Target, a Rho termination factor N-terminal domain-containing protein from Sphingomonas (possibly a single domain of it): MKKIYLIGAAMVGTKLRYPSDGVIETSPEQADDLVKAGLARVDDLDSLKVDELRAIALAESVSVGPAVLKDDLIAAIRARRQNKA

Starting nanobody: QVQLVETGGGLVQAGGSLRLSCVASGGTLTLLQDGWFRQAPGKERDFVAGIFLDDGATYYQDSVKGRFTISRDNAKNTVYLQMNSLKPEDTAVYYCKANYQISPGSKDYLDVWGRGTLVTVSS

Computed backbone of the complex, before any changes:
């Protein structure tokens, strides 16, 4: 199973899904197809280091307070991605 | 209210350098982070470089690593972008952004954007 997030509305399996659905787990094959089509991106946040997450937060305009824990940083990034639709 | 004003844009030959400045004025909010973004014609605004105020850590888009440097002078409320080895693909309007905490311990944040400064890199 692979974690993705949608950029716009897309069929995932037999269901129409939306960016507001947040993180979606699907087969690696379907994840690759959606990414190649420009409909989704991989969510690999759990595997990243804090420095990499801080870079993503800056790049995606995610507001984070000082001394934030890794899990809080991941949650903030995911919340921003859900609301960007 | 906080205002950001960028300066230092202009026309430069490929391989040249420019230094952008962004001066913040008009407020006492706690600054959390500064950043530079750019927007080329017909494209979305893209991240260039950022700095966190808590530890001074800096981060860069891969395409500018080693060529661009973000820095900050806290006494002057100014963030800089030193751009070296400029390429035509660096042509864009450059915007500074500041992210503030509205009150201590609050999750209320404020993003402020500058008006932008044009950088044109000729081949």
């Amino acid at each position: 199973m692979k974690k993705i997030y949608l950029i716009g509305a897309a069929m995932v399996g037999t269901k129409l899904r939306y960016p507001s659905d947040g993180v979606i787990e699907t087969s690696p094959e379907q994840a690759d197809d959606l990414v190649k089509a420009g409909l989704a991106r991989v969510d690999d946040l759990d595997s990243l280091k804090v420095d990499e997450l801080r870079a993503i937060a800056l790049a995606e305009s995610v507001s984070v307070g000082p001394a934030v824990l890794k899990d809080d940083l991941i949650a903030a990034i995911r919340a921003r991605r859900q609301n960007k639709a | 209210q906080v205002q950001l004003v960028e300066t230092g844009g202009g026309l430069v030959q490929a391989g040249g350098s420019l230094r952008l400045s962004c001066v913040a004025s008009g407020g006492t909010l706690t600054l959390l982070q500064d950043g530079w973004f750019r927007q080329a014609p017909g494209k979305e605004r893209d991240f260039v470089a950022g700095i966190f105020l808590d530890d001074g850590a800096t981060y860069y888009q891969d395409s500018v690593k080693g060529r661009f440097t973000i820095s900050r002078d806290n006494a002057k409320n100014t963030v800089y972008l030193q751009m070296n080895s400029l390429k035509p693909e660096d042509t864009a309007v450059y915007y500074c952004k500041a992210n503030y905490q509205i009150s201590p311990g609050s999750k209320d944040y404020l993003d402020v954007w500058g008006r932008g400064t044009l950088v044109t890199v000729s081949s």

Numbering is sequential along each chain, not by an antibody scheme. The target site comprises a helix bearing D51, R54, A55, L58 and A59, the loop from S61 to A67, and R80 on another helix. Initially, binder Q33, F47, F52 and Y59 surround target L58, binder D54 and D55 form salt bridges with target R54, and CDR3 residues N99 and Y109 meet the loop. All structures and binding effects described here are computed, and none has been tested experimentally.

## Trial 1

I51Y/F52R alters CDR2, where I51 grazes target L58 and F52 lies against R54, L58 and V64. The pair is predicted to weaken binding greatly and is dropped. No reliable pose emerges. Arginine may be repelled by target R54, although the bulkier Y51 could also be responsible.

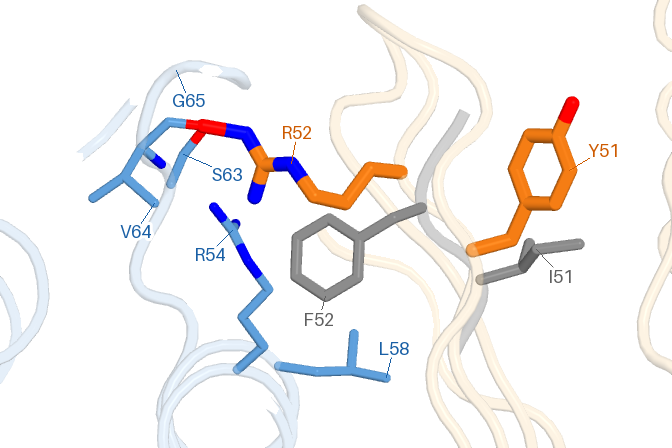
Binder edits I51Y/F52R, with old side chains in gray and new in orange, beside target R54, L58 and V64 in blue. Each close-up shows one of several predicted models, with close polar atoms joined by dashes; the text goes by what most predictions agree on, which may be fewer bonds.

## Trial 2

Y59F/N99P changes Y59, which lies along the target helix and hydrogen-bonds to D51 and R54, and N99, which bonds to target S63. The variant comes out behind the starting design in the prediction. F59 retains contact only with target A55 and L58, P99 scarcely reaches S63, and binder Y109 loses its backbone bond to target G65. The lost hydrogen bonds probably outweigh new loop contacts from binder L32 and D111.

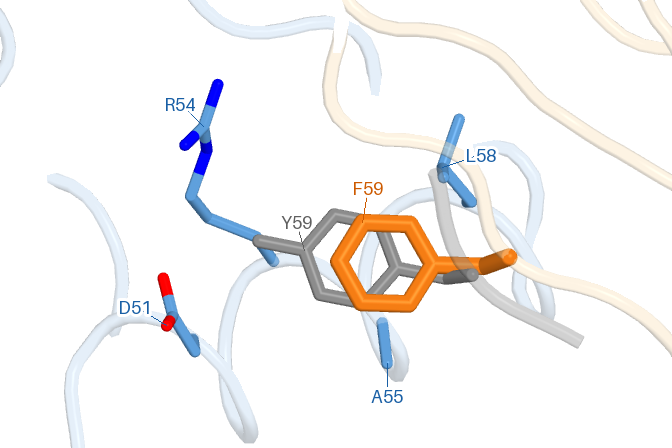
Y59F beside target D51, R54, A55 and L58.

## Trial 3

Y59L alone replaces the same helix-facing tyrosine. The result is a poorer predicted binder, so the starting sequence remains the working design. Its placement on the target is uncertain. Leucine likely lacks both the ring's reach and the hydroxyl needed by target D51 and R54.

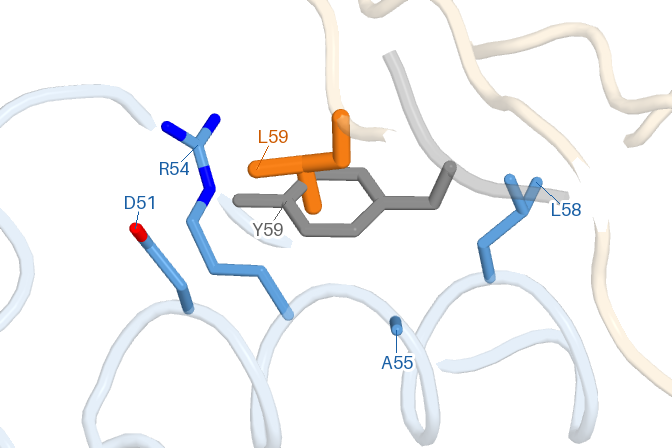
Y59L with target D51, R54, A55 and L58.

## Trial 4

D111E lengthens a CDR3 aspartate that only brushes target S61 and S63. The predicted effect is positive, and the edit enters the working design. E111 hydrogen-bonds to target S61 and forms a salt bridge with R80, while binder Y109 loses its bond to target G65. The extra methylene apparently brings the carboxylate within reach of both partners.

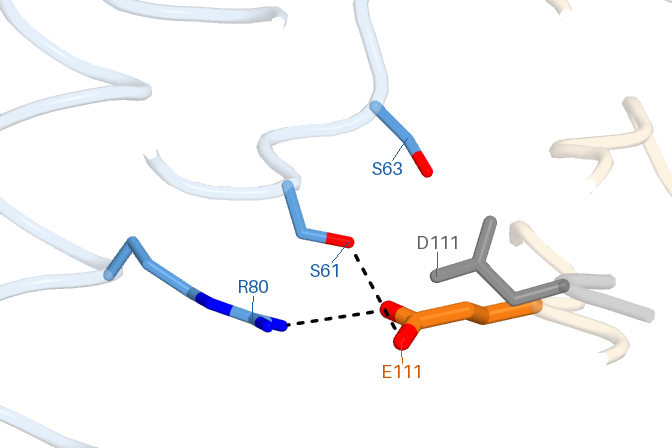
D111E near target S61, S63 and R80.

## Trial 5

Q33L/D54P replaces Q33 in CDR1, which touches target L58 and bonds to the V62 and V64 backbone, and D54, which pairs with target R54 and touches P66. The variant comes out far behind in the prediction, with no dependable pose. Leucine cannot supply glutamine's side-chain hydrogen bonds, and proline may distort CDR2; either could explain the loss.

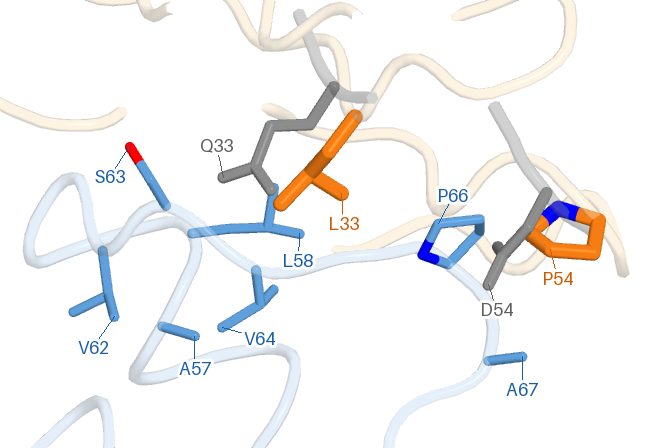
Q33L/D54P alongside target L58, V62, V64 and P66.

## Trial 6

D54W/Y109Q removes the same aspartate from target R54 and P66, along with a ring resting on target S63. Binding is predicted to weaken sharply, and neither edit is kept. The complex cannot be modelled reliably. Tryptophan may crowd the target loop, but its effect is inseparable from that of Y109Q.

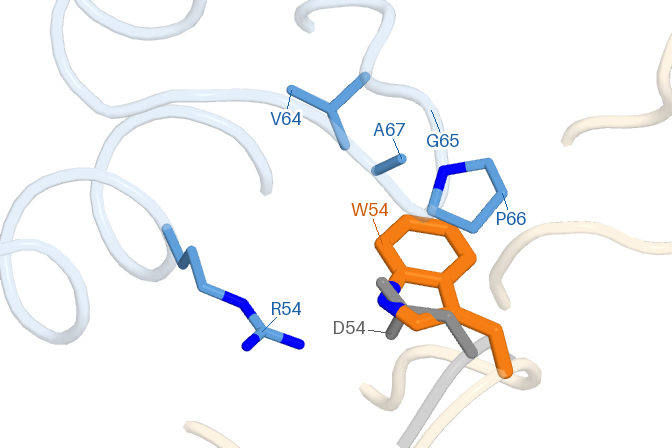
D54W near target R54, P66 and A67.

## Trial 7

D34S/Y109N changes D34, marginally in contact with target L58, and the tyrosine against target S63. The predicted effect is negative, leaving the working design unchanged. N109 touches and hydrogen-bonds to target S63, but binder Q33 loses its bond to target V64 and E111 its salt bridge to target R80. These indirect losses may exceed the local gain.

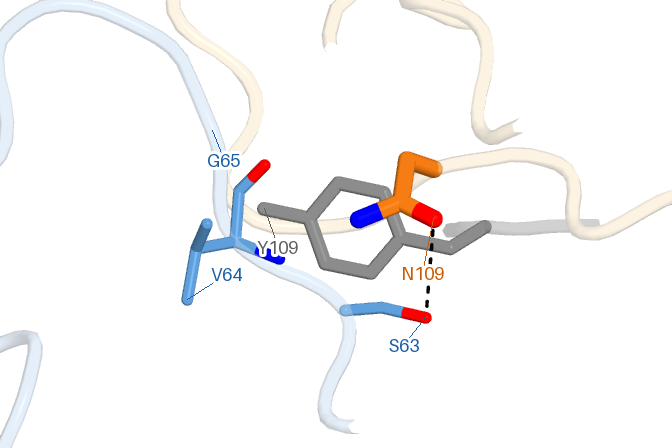
Y109N beside target S63, V64 and G65.

## Trial 8

Q33K/Y109Q replaces the glutamine bonded to the target's V62 and V64 backbone and, again, the tyrosine on S63. This is a much poorer predicted binder, without a well-defined pose. Lysine cannot both donate and accept hydrogen bonds as an amide does, which may matter here, though Y109Q could contribute.

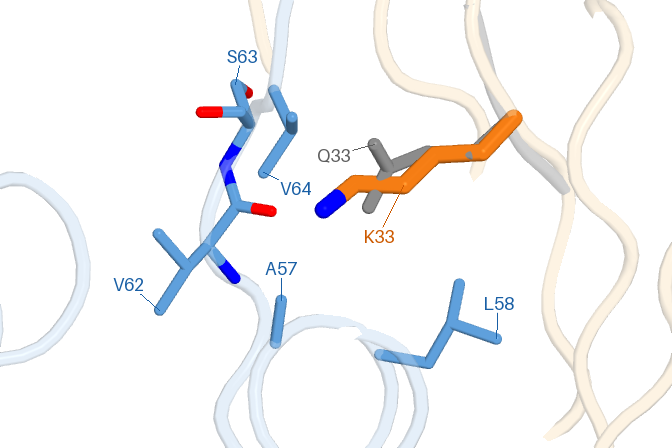
Q33K overlaid on the working design's pose, near target L58, V62 and V64.

## Trial 9

N99L/Q101V makes two CDR3 positions hydrophobic: N99 bonds to target S63, while Q101 has no persistent contact. The variant comes out about level in the prediction and is not adopted. L99 rests against target S61, and V101 stays unengaged. Gains and losses seem to cancel, as binder K97 acquires a backbone bond to target L58 while Q33 loses one to target V64.

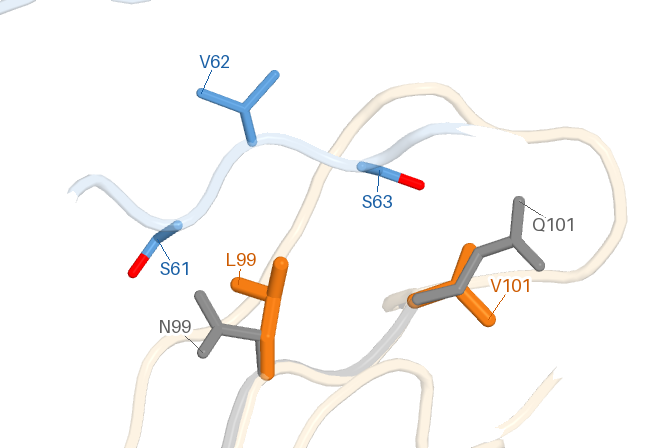
N99L/Q101V near target S61, V62 and S63, with the earlier binder overlaid on the new pose.

## Trial 10

D54E/N99H extends the acid contacting target R54 and P66 and replaces the asparagine bonded to S63. The pair is predicted to strengthen binding and is carried forward. E54 gives up the salt bridge but stays against target P66 and bonds to the A67 backbone. H99 keeps a bond to target S63 and lies across S61 to S63. Broader loop coverage plausibly explains the gain, even though binder E111 loses its bond to target S61 and binder K97 now sits near target R80.

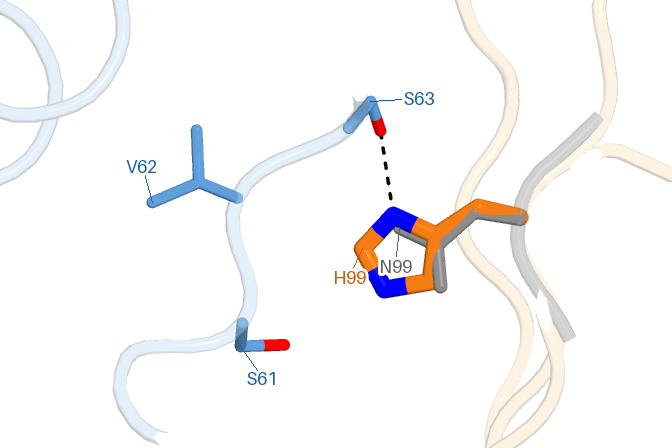
N99H with target S61, V62 and S63.

## Trial 11

F52Y/K97S/S103G/K107Y changes the ring against target R54, L58 and V64, and K97, which bonds to target S61 close to the positive R80. Binder S103 and K107 make no lasting contact. The variant comes out ahead in the prediction and becomes the working design. Y52 preserves the packing and adds a bond to the target R54 backbone, the other three new residues stay clear of the target, and E111 regains its bond to target S61. The added hydroxyl and relief of charge repulsion are both plausible causes, but neither is isolated.

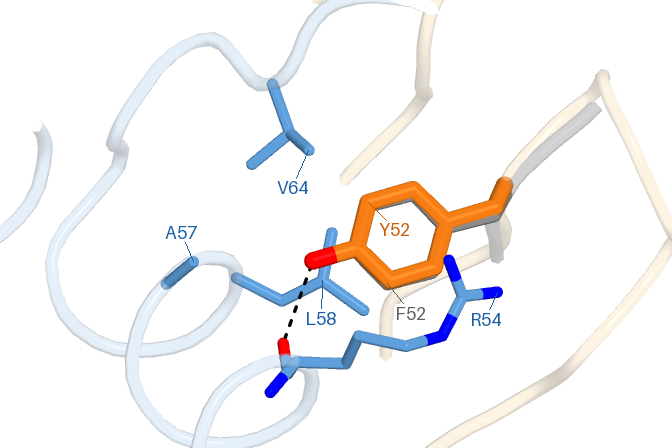
F52Y beside target R54, A57, L58 and V64.

## Trial 12

G50P/E111Y alters a CDR2 glycine grazing target L58 and the glutamate engaging S61 and R80. The predicted effect is strongly negative, and no trustworthy pose results. Tyrosine cannot maintain the salt bridge, and proline may strain the backbone leading to binder Y52.

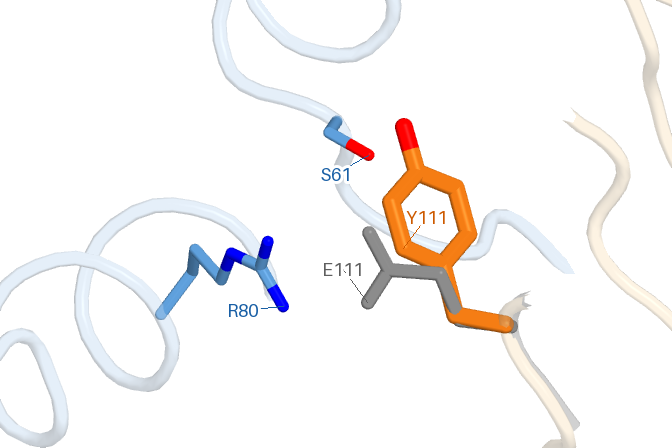
E111Y overlaid on the working design's pose, near target S61 and R80.

## Trial 13

D34W/Y52M/Y59D/E111G replaces an aspartate at the edge of target L58, both tyrosines on the target helix, and the partner of target R80. The variant falls far behind in the prediction and has no settled placement. Losing both rings and a salt bridge is a likely cause, though individual contributions are unknown.

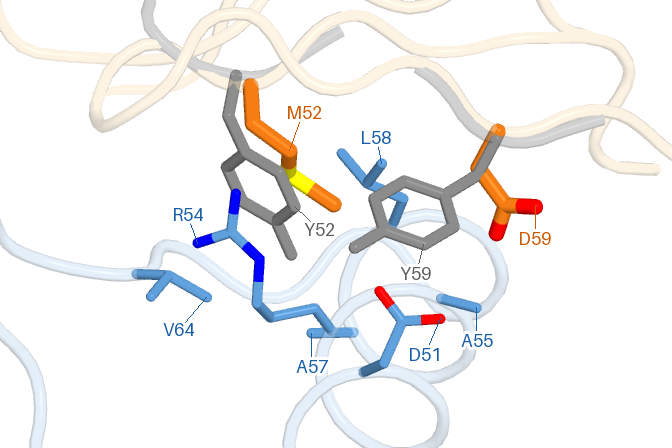
Y52M/Y59D overlaid on the working design's pose, near target D51, R54, L58 and V64.

## Trial 14

E54F/Y59D changes the glutamate at target P66 and A67 and the tyrosine bonded to D51 and R54. It is predicted to weaken binding substantially, and the pose is unresolved. Phenylalanine cannot form a side-chain bond to target A67, while D59 would bring negative charge toward target D51.

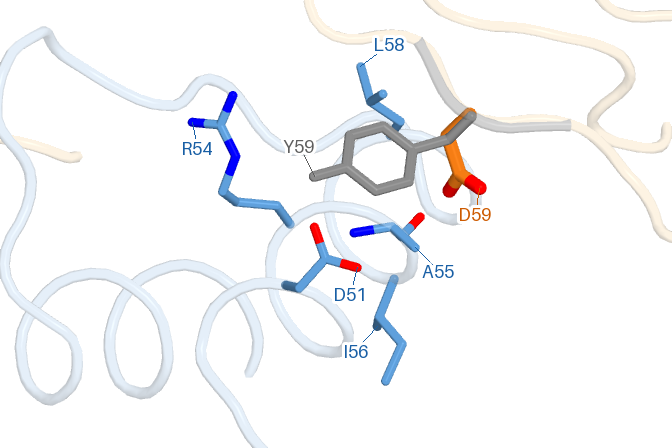
Y59D overlaid on the working design's pose, near target D51, R54 and L58.

## Trial 15

Y52R/H99T/Q101I/E111Q alters the ring on target R54, L58 and V64, the histidine spanning S61 to S63, a glutamine skimming P66, and the acid paired with R80. The result is a far poorer predicted binder whose contacts cannot be assigned. As in trial 1, R52 may conflict with target R54; neutralizing E111 and shrinking H99 could add to the loss.

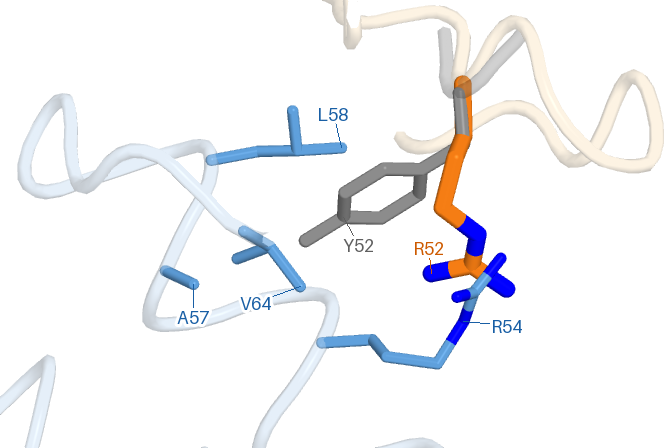
Y52R overlaid on the working design's pose, near target R54, L58 and V64.

## Trial 16

Q33Y/Y52A/Y59N/E111R replaces three residues around target L58 and reverses the charge facing target R80. The predicted effect is large and negative, with no reliable complex. Smaller residues at binder positions 52 and 59 probably uncover the helix, and R111 would be expected to repel target R80.

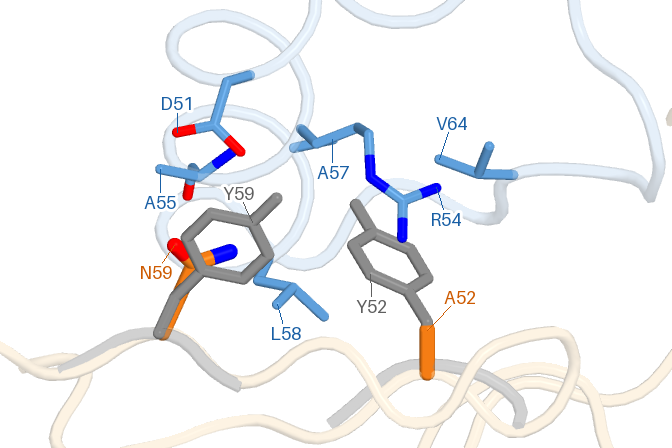
Y52A/Y59N overlaid on the working design's pose, near target D51, R54, L58 and V64.

## Trial 17

Y52I/A57G/Y59M/Y109A replaces both helix-facing tyrosines, an alanine just reaching target R54, and the tyrosine against target S63 and G65. The variant comes out far behind in the prediction and is discarded. I52 keeps the packing partners but lacks the backbone bond, M59 touches only target A55, G57 is disengaged, and A109 hardly meets target S63. Binder E54 and H99 also lose bonds to the loop, suggesting that hydrophobic contact alone cannot substitute for these tyrosines.

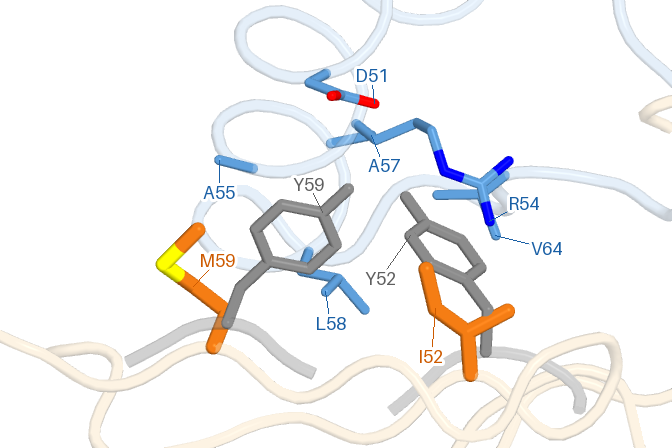
Y52I/Y59M beside target D51, R54, A55, L58 and V64.

## Final design

The best design is that of trial 11, a far better predicted binder than the start, with a confidently modelled interface. It carries F52Y/D54E/K97S/N99H/S103G/K107Y/D111E.

Final sequence: QVQLVETGGGLVQAGGSLRLSCVASGGTLTLLQDGWFRQAPGKERDFVAGIYLEDGATYYQDSVKGRFTISRDNAKNTVYLQMNSLKPEDTAVYYCSAHYQIGPGSYDYLEVWGRGTLVTVSS

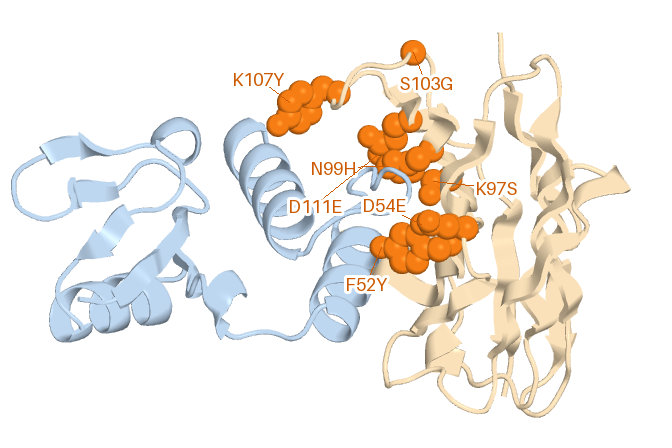
The final complex, with the target in pale blue, the binder in pale orange and side chains that differ from the start as orange spheres.

On the target helix, the predictions favor aromatic cover of L58 by binder F47, Y52 and Y59, with tyrosine hydroxyls bonding to target D51 and R54 and binder D55 pairing with that arginine. Along the target loop, they favor an amide at binder position 33 for backbone bonds, histidine at 99, tyrosine at 109 and glutamate at 54. Opposite target R80, they favor the reach of glutamate at 111, perhaps helped by the absence of lysine at 97.

Only the preferences for tyrosine over leucine at 59 and glutamate over aspartate at 111 rest on single edits; the rest are inferred from combined edits and modelled contacts. With that limit, the predictions argue against positive charge at binder positions 33, 52 or 111, proline or large aromatics at 54, and replacing interface hydrogen-bonding groups around the helix with purely hydrophobic side chains.